# Variants of a minibinder against a Megasphaera N-acetyltransferase

The binder covers a patch of the Megasphaera N-acetyltransferase that runs from a helix bearing arginines and aromatic side chains to a strand and the partly acidic stretch after it.

Target sequence: MNLQYSPNKIWIENEEGKTVGEVDFFQDEQGDYDIVHTEVDDSMRGQGAAGRLVQAAADYIRSTGHQTKASCSYASRWFMRHKDYSDVYLP

Starting binder, 91 residues: SKKLIILKDFIDDLLLFIDEWIPIDNKEFSKKFKKEMAKEAKKEMMKLVKKNVEKIINLKNEEEYEKLKKELQKKLEKVIEELKKKYRKLQ

Predicted complex (target, then binder):
């Protein structure tokens, strides 16, 4: 599973170069983030891909020294389940 | 208690699984049908949890936890696929 990174998106491509999963996040004026969208293609479902994407976003955001809200409901539940990321999460 | 924490974590993991399979932004089904499918899937999930409460609260280690989680996820996957078939016919 190959993760691709940009300032506002992390995504997975299959071997044909097609995006099959993504997580989108945006900074506010203070530099804190909001994870607003998580999507995985049907071919990736049931493999934990959405969880890996949210974790990668959380790890990236932590590396910036900032925190994140989770407007995306999947990400919100993910943070509630993963209390070891409470330093990153703004509930 | 530790037993209640394990049970809550197990339920949250199954809820994350359902959310990955029936995401709110999935375009195949109407928003109403996605909500109904998620509600039905959560009902079936809770039946599986209730059937296995003693096993869940007495899990000894991560290996046992992951094994039981994968077993119940496989059963829940079948439930979700049957729900998708049902709601495709209703559209």
């Amino acid at each position: 599973m190959n993760l691709q990174y940009s300032p506002n998106k992390i995504w997975i491509e299959n071997e044909e170069g097609k995006t099959v999963g993504e997580v989108d996040f945006f900074q506010d004026e203070q530099g804190d983030y909001d994870i607003v969208h998580t999507e995985v293609d049907d071919s990736m479902r049931g493999q934990g891909a959405a969880g890996r994407l949210v974790q990668a976003a959380a790890d990236y955001i932590r590396s910036t020294g900032h925190q994140t809200k989770a407007s995306c409901s999947y990400a919100s539940r993910w943070f509630m389940r993963h209390k070891d990321y409470s330093d990153v999460y703004l509930p | 208690s530790k037993k209640l924490i394990i049970l809550k974590d197990f339920i949250d993991d199954l809820l994350l699984f359902i959310d990955e399979w029936i995401p709110i932004d999935n375009k195949e089904f109407s928003k109403k049908f996605k909500k109904e499918m998620a509600k039905e899937a959560k009902k079936e999930m809770m039946k599986l949890v209730k059937k296995n409460v003693e096993k869940i609260i007495n899990l000894k280690n991560e290996e046992e936890y992951e094994k039981l989680k994968k077993e119940l996820q496989k059963k829940l996957e079948k439930v979700i696929e049957e729900l998708k078939k049902k709601y495709r016919k209703l559209q």

All structures and changes in binding here are computed predictions, not measurements. Each step mutates the parent, the best design so far.

## D12L

Does D12L tend to improve or spoil binding? It is predicted to improve it. In binder helix 1, Asp12 lies against target Arg81, while Leu12 reaches target Met80 as well, probably a good match for its nonpolar side chain. Binder Asp9 also gains a salt bridge to Arg81. The mutation is kept.

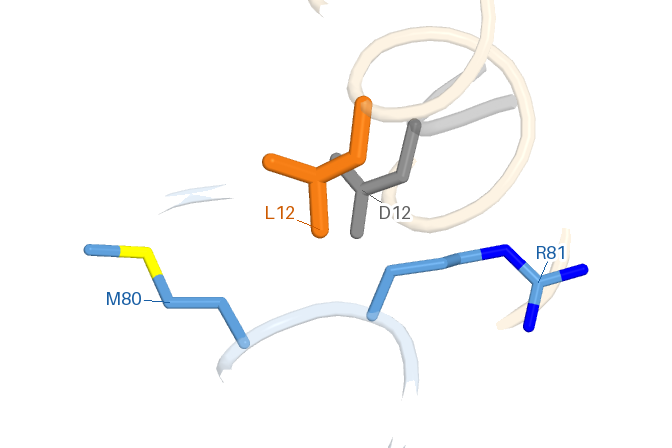
D12L is shown with the old side chain gray, the new one orange, and target Met80 and Arg81 blue. In every panel, a dashed line is a polar contact in that particular model; the text follows the consensus of the predictions, so the two can differ.

## D25G and N26F

Do D25G and N26F make a stronger binder, a weaker one, or no change? A stronger one, by prediction, and both are kept. Binder loop position 25 loses its hydrogen bond to target His37, and Phe26 only grazes target Asp42. However, binder Ile24 settles against target Thr38, Glu39 and Tyr74. Glycine may let the loop rearrange, though neither mutation is tested alone.

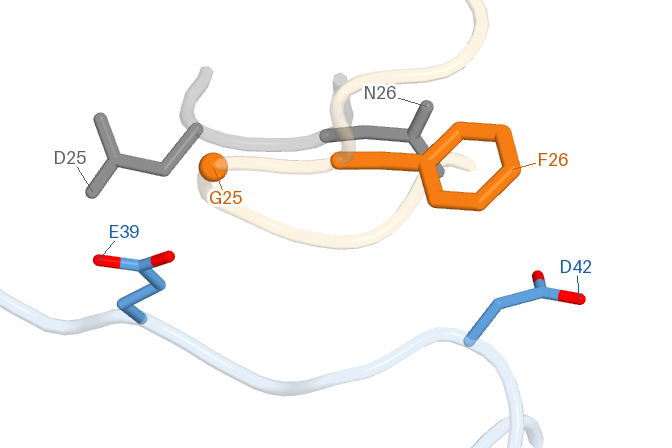
D25G and N26F appear near target Glu39 and Asp42, with the old binder laid onto the new pose.

## D19E, K27L and K84Y

Would you expect D19E, K27L and K84Y to loosen the hold? No, the modelled hold is about the same, and the parent stays. Binder Glu19 preserves aspartate's salt bridge to target Arg77, and Leu27, like lysine, only brushes the target. Replacing binder Lys84 removes a positive charge near target Arg45, without evident net benefit.

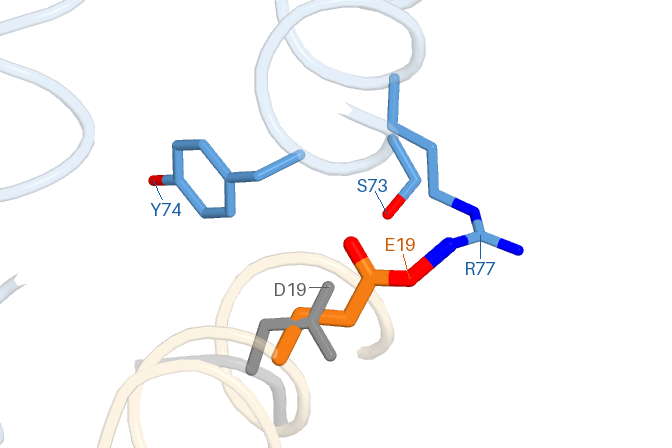
D19E is shown with target Ser73, Tyr74 and Arg77.

## K27H and E81Q

Tighter or looser after K27H and E81Q? Neither, really, in the prediction, so the parent stays. Binder His27 rests more fully on target Glu39 than lysine does, while binder position 81 loses its salt bridge to target Arg45. The effects may cancel, or both may be small.

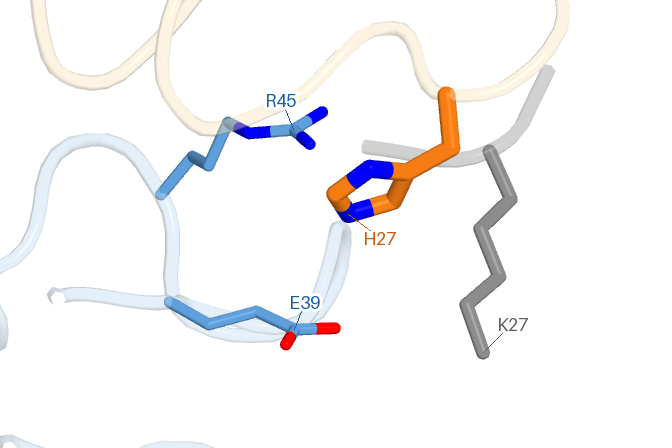
K27H is shown with target Glu39 and Arg45.

## D9S and L16M

Do D9S and L16M improve or spoil binding? They are predicted to spoil it badly and are dropped. In the parent, Asp9 pairs with target Arg81, and Leu16 nestles among target Tyr74, Arg77, Trp78 and Arg81. The variant cannot be placed reliably, so the lost charge and altered shape are only possible causes.

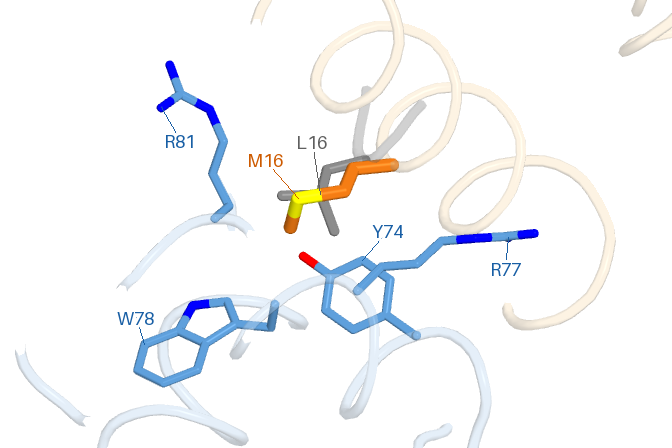
L16M is shown with target Tyr74, Arg77, Trp78 and Arg81.

## K42E

Where does K42E belong: stronger binder, weaker binder, or no change? Stronger, as computed, and it is kept. Lys42 in binder helix 2 puts a positive charge near target Arg77. Glu42 makes no lasting contact at this step, so relief of repulsion is the likely explanation.

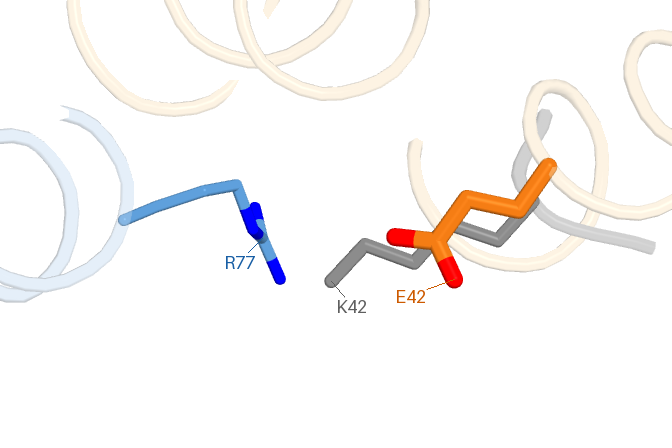
K42E is shown with target Arg77.

## F26N, K32E and E36K

Would you expect F26N, K32E and E36K to loosen the hold? No, they tighten the predicted hold greatly, and all are kept. Binder Asn26 hydrogen-bonds to target Asp42, a carboxylate that phenylalanine merely skims. Binder Glu20 trades target Ala49 and Ala50 for hydrogen bonds to target Gly46 and Tyr74. Binder positions 32 and 36 stay off the interface, but an indirect contribution cannot be excluded.

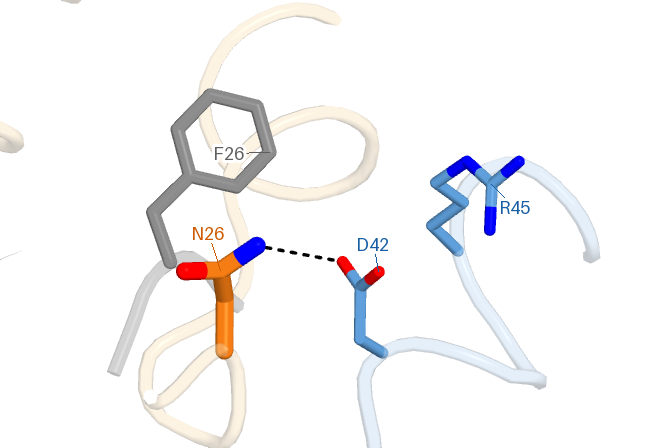
F26N is shown with target Asp42 and Arg45.

## E20T

Tighter or looser after E20T? Much looser, by prediction, so the parent stays. Binder Glu20 bonds backbone to backbone with target Gly46 and hydrogen-bonds to target Tyr74. Threonine loses both bonds, perhaps because it is too short and its branching strains the helix. Binder Trp21, Pro23 and Gly25 also lose contacts.

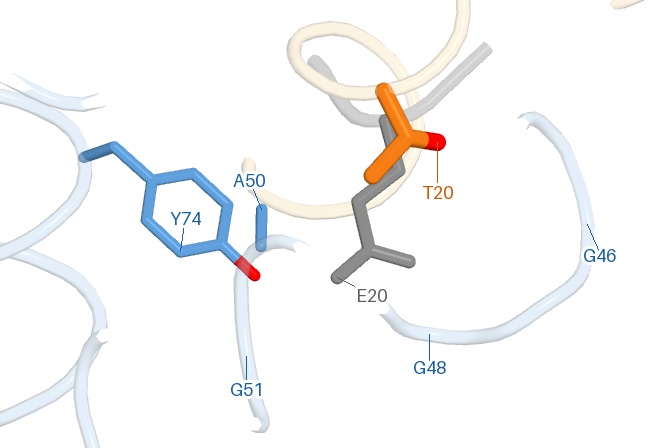
E20T is shown with target Gly46, Gly48, Ala50, Gly51 and Tyr74.

## D13W, P23R and E42T

Do D13W, P23R and E42T help or harm binding? They harm predicted binding severely and are discarded. The parent's Asp13 and Glu42 now form salt bridges to target Arg81 and Arg77 respectively, and its Pro23 rests on target Val40, Asp42 and Arg45. Losing any of these could matter, but the variant has no dependable pose to tell which.

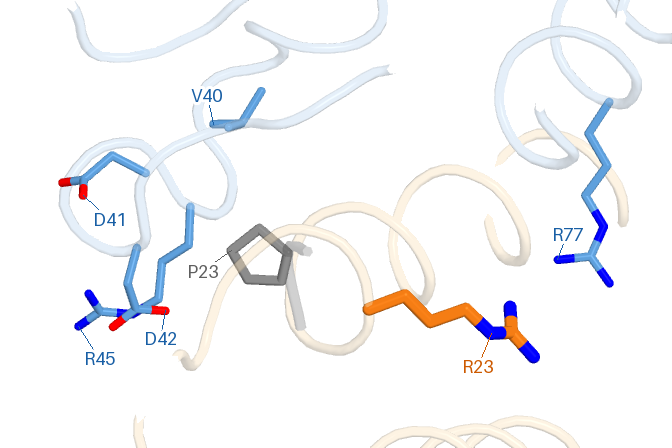
P23R appears with target Val40, Asp41, Asp42, Arg45 and Arg77, the variant overlaid on the parent's pose.

## D13W, D19Y and G25H

Stronger, weaker or unchanged with D13W, D19Y and G25H? Far weaker, as modelled, and none is kept. The aromatic residues remove acidic partners of target Arg81 and Arg77, and histidine may disturb binder Gly25's backbone hydrogen bond to target Val40. With the variant's placement uncertain, these explanations remain inferences.

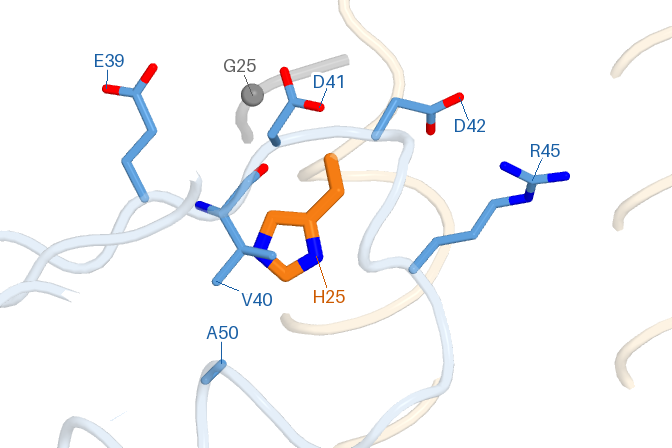
G25H appears with target Glu39, Val40, Asp42 and Arg45, the variant overlaid on the parent's pose.

## D9Y, W21Q and K31E

Should D9Y, W21Q and K31E loosen the hold? Yes, the computed hold loosens sharply, and the parent stays. Binder Tyr9 touches target Arg81 without aspartate's salt bridge. Gln21 only brushes target Arg45 and Gly46, where tryptophan lies snugly, and binder Glu20 loses its bond to Gly46. Binder position 31 has no stable contact either way.

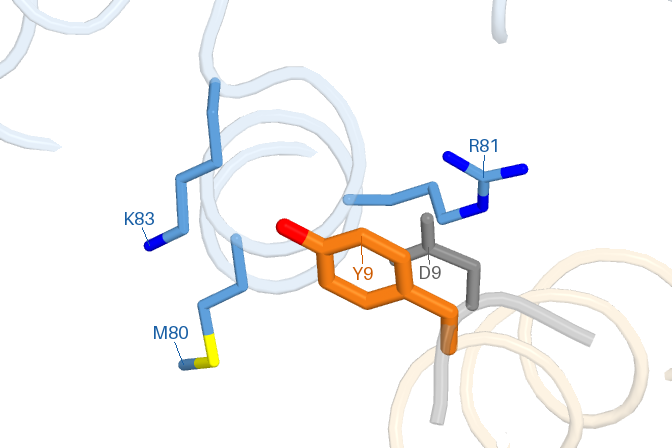
D9Y is shown with target Met80, Arg81 and Lys83.

## D9Y

Tighter or looser after D9Y alone? Much looser in the prediction, so Asp9 stays. Tyrosine still leans on target Arg81 but cannot form a salt bridge, suggesting that charge matters here. This mutation suffices for a large loss, so the previous step says little about W21Q or K31E.

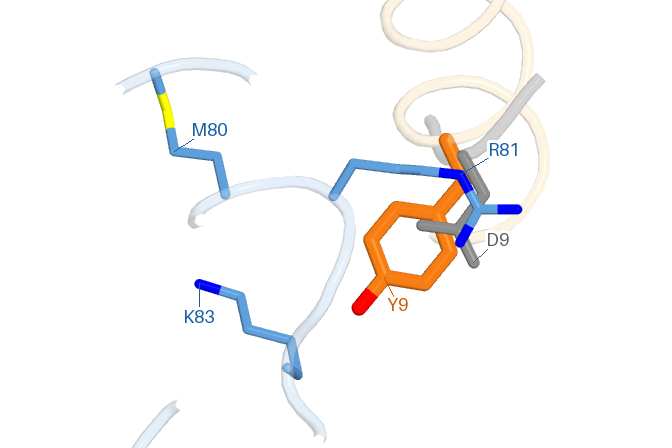
D9Y is drawn beside target Met80, Arg81 and Lys83.

## E20V

Does E20V tend to improve or spoil binding? It is predicted to spoil it greatly and is dropped. Valine loses the hydrogen bonds to target Gly46 and Tyr74, and binder Trp21 and Pro23 lose packing. Like threonine, it is short and branched, and probably cannot replace glutamate's reach or charge.

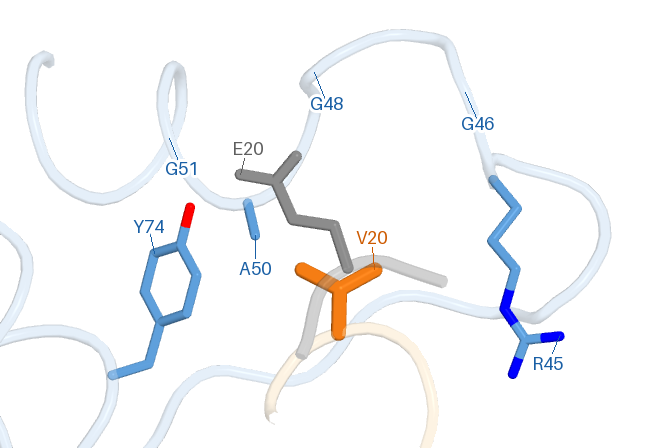
E20V is shown with target Arg45, Gly46, Ala50 and Tyr74.

## D9K, L15Y and L16D

Do D9K, L15Y and L16D give a stronger binder, a weaker one, or no change? A far weaker one, by prediction, so the parent stays. No reliable pose emerges. Binder Lys9 may repel target Arg81, Tyr15 adds bulk where leucine meets target Arg77, and Asp16 puts a charge where leucine meets target Tyr74 and Trp78. Their effects cannot be separated.

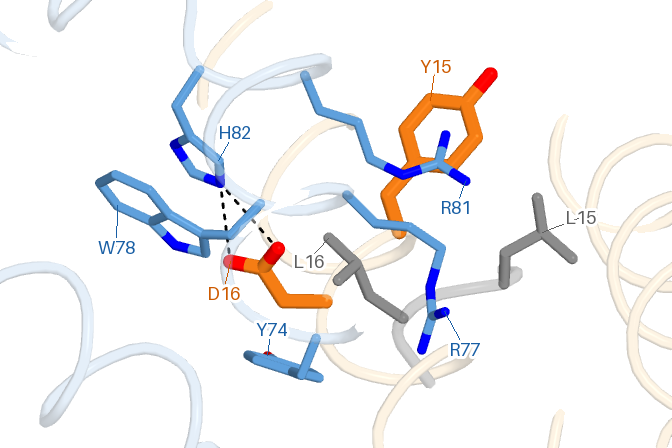
L16D and L15Y are shown with target Tyr74, Arg77, Trp78, Arg81 and His82.

## W21K

Would you expect W21K to loosen the hold? Yes, the predicted hold is far looser, and Trp21 stays. Its broad ring lies against target Arg45 and Gly46. Lysine plausibly gives up that surface and repels the arginine, although the variant's position is too uncertain to show this.

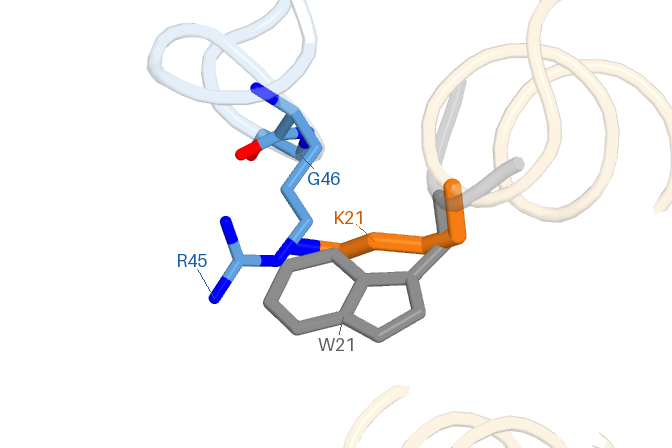
W21K appears with target Arg45 and Gly46, the variant overlaid on the parent's pose.

## P23D

Tighter or looser after P23D? Much looser, as modelled, so it is dropped. Binder Pro23 sits against target Val40, Asp42 and Arg45, whereas aspartate only grazes target Ser73. Binder Ile24 gains packing, but Glu20 loses its bonds to target Gly46 and Tyr74. Proline's rigid ring may keep the loop aligned.

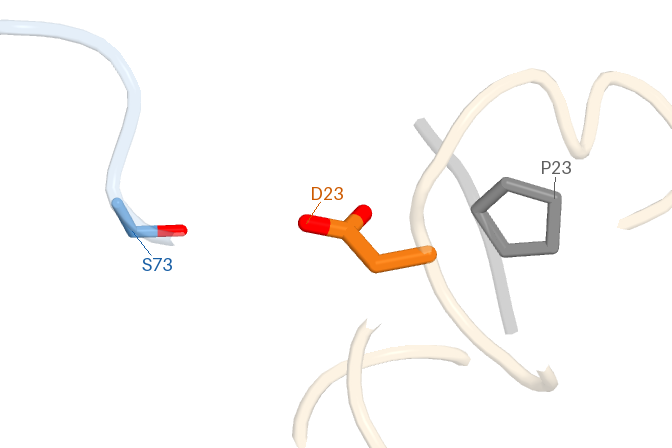
P23D appears with target Ser73, the old binder laid onto the new pose.

## E20Q

Does E20Q improve or spoil binding? It spoils predicted binding severely and is not kept. The variant has no trustworthy pose, so the fate of the bonds to target Gly46 and Tyr74 is unknown. Glutamine has glutamate's length without its charge, which suggests that the carboxylate is what threonine, valine and glutamine all fail to supply.

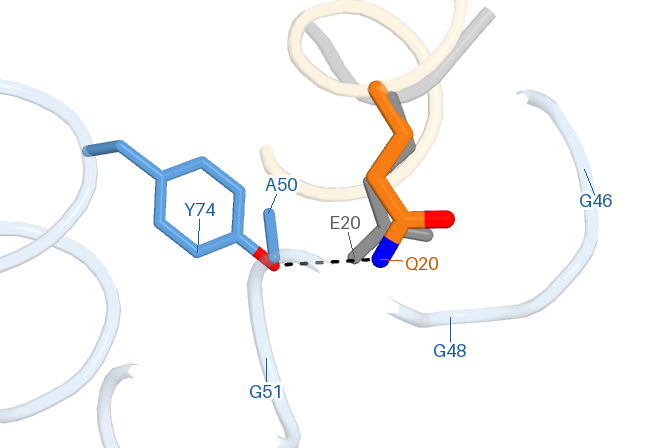
E20Q is shown with target Gly46, Gly48, Ala50, Gly51 and Tyr74.

## D12L, D25G, K32E, E36K and K42E together

The best design carries these mutations, with Asn26 restored. It is predicted to bind far better than the start, with a confidently modelled interface.

Final sequence: SKKLIILKDFILDLLLFIDEWIPIGNKEFSKEFKKKMAKEAEKEMMKLVKKNVEKIINLKNEEEYEKLKKELQKKLEKVIEELKKKYRKLQ

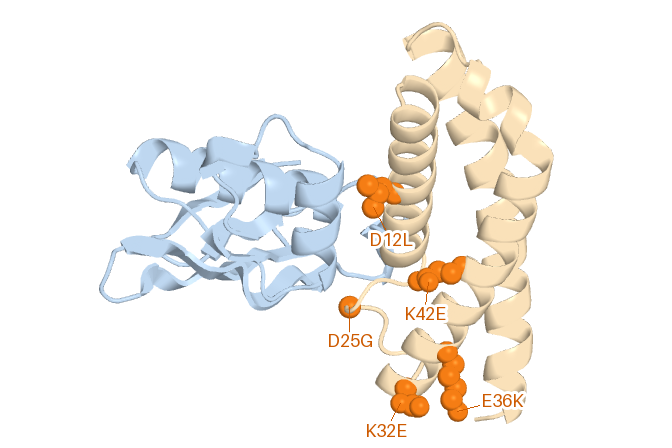
The whole final complex shows the target pale blue, the binder pale orange, and side chains that differ from the start as orange spheres.

Against the target's helix, the predictions favor a nonpolar center ringed by acids. Binder Leu12, Leu15 and Leu16 supply the packing, Asp9 and Asp13 pair with target Arg81, and Asp19 and Glu42 pair with target Arg77. Glutamate also appears tolerated at binder position 19.

Toward the target's strand and loop, they favor glutamate at binder position 20, tryptophan's broad ring at 21 and proline at 23. Binder Gly25 and Asn26 hydrogen-bond to target Val40 and Asp42, though their support comes only from combined mutations.

The predictions disfavor lysine at binder positions 21 and 42, near target arginines, as well as neutral replacements for Asp9 or Glu20 and aspartate in place of Pro23.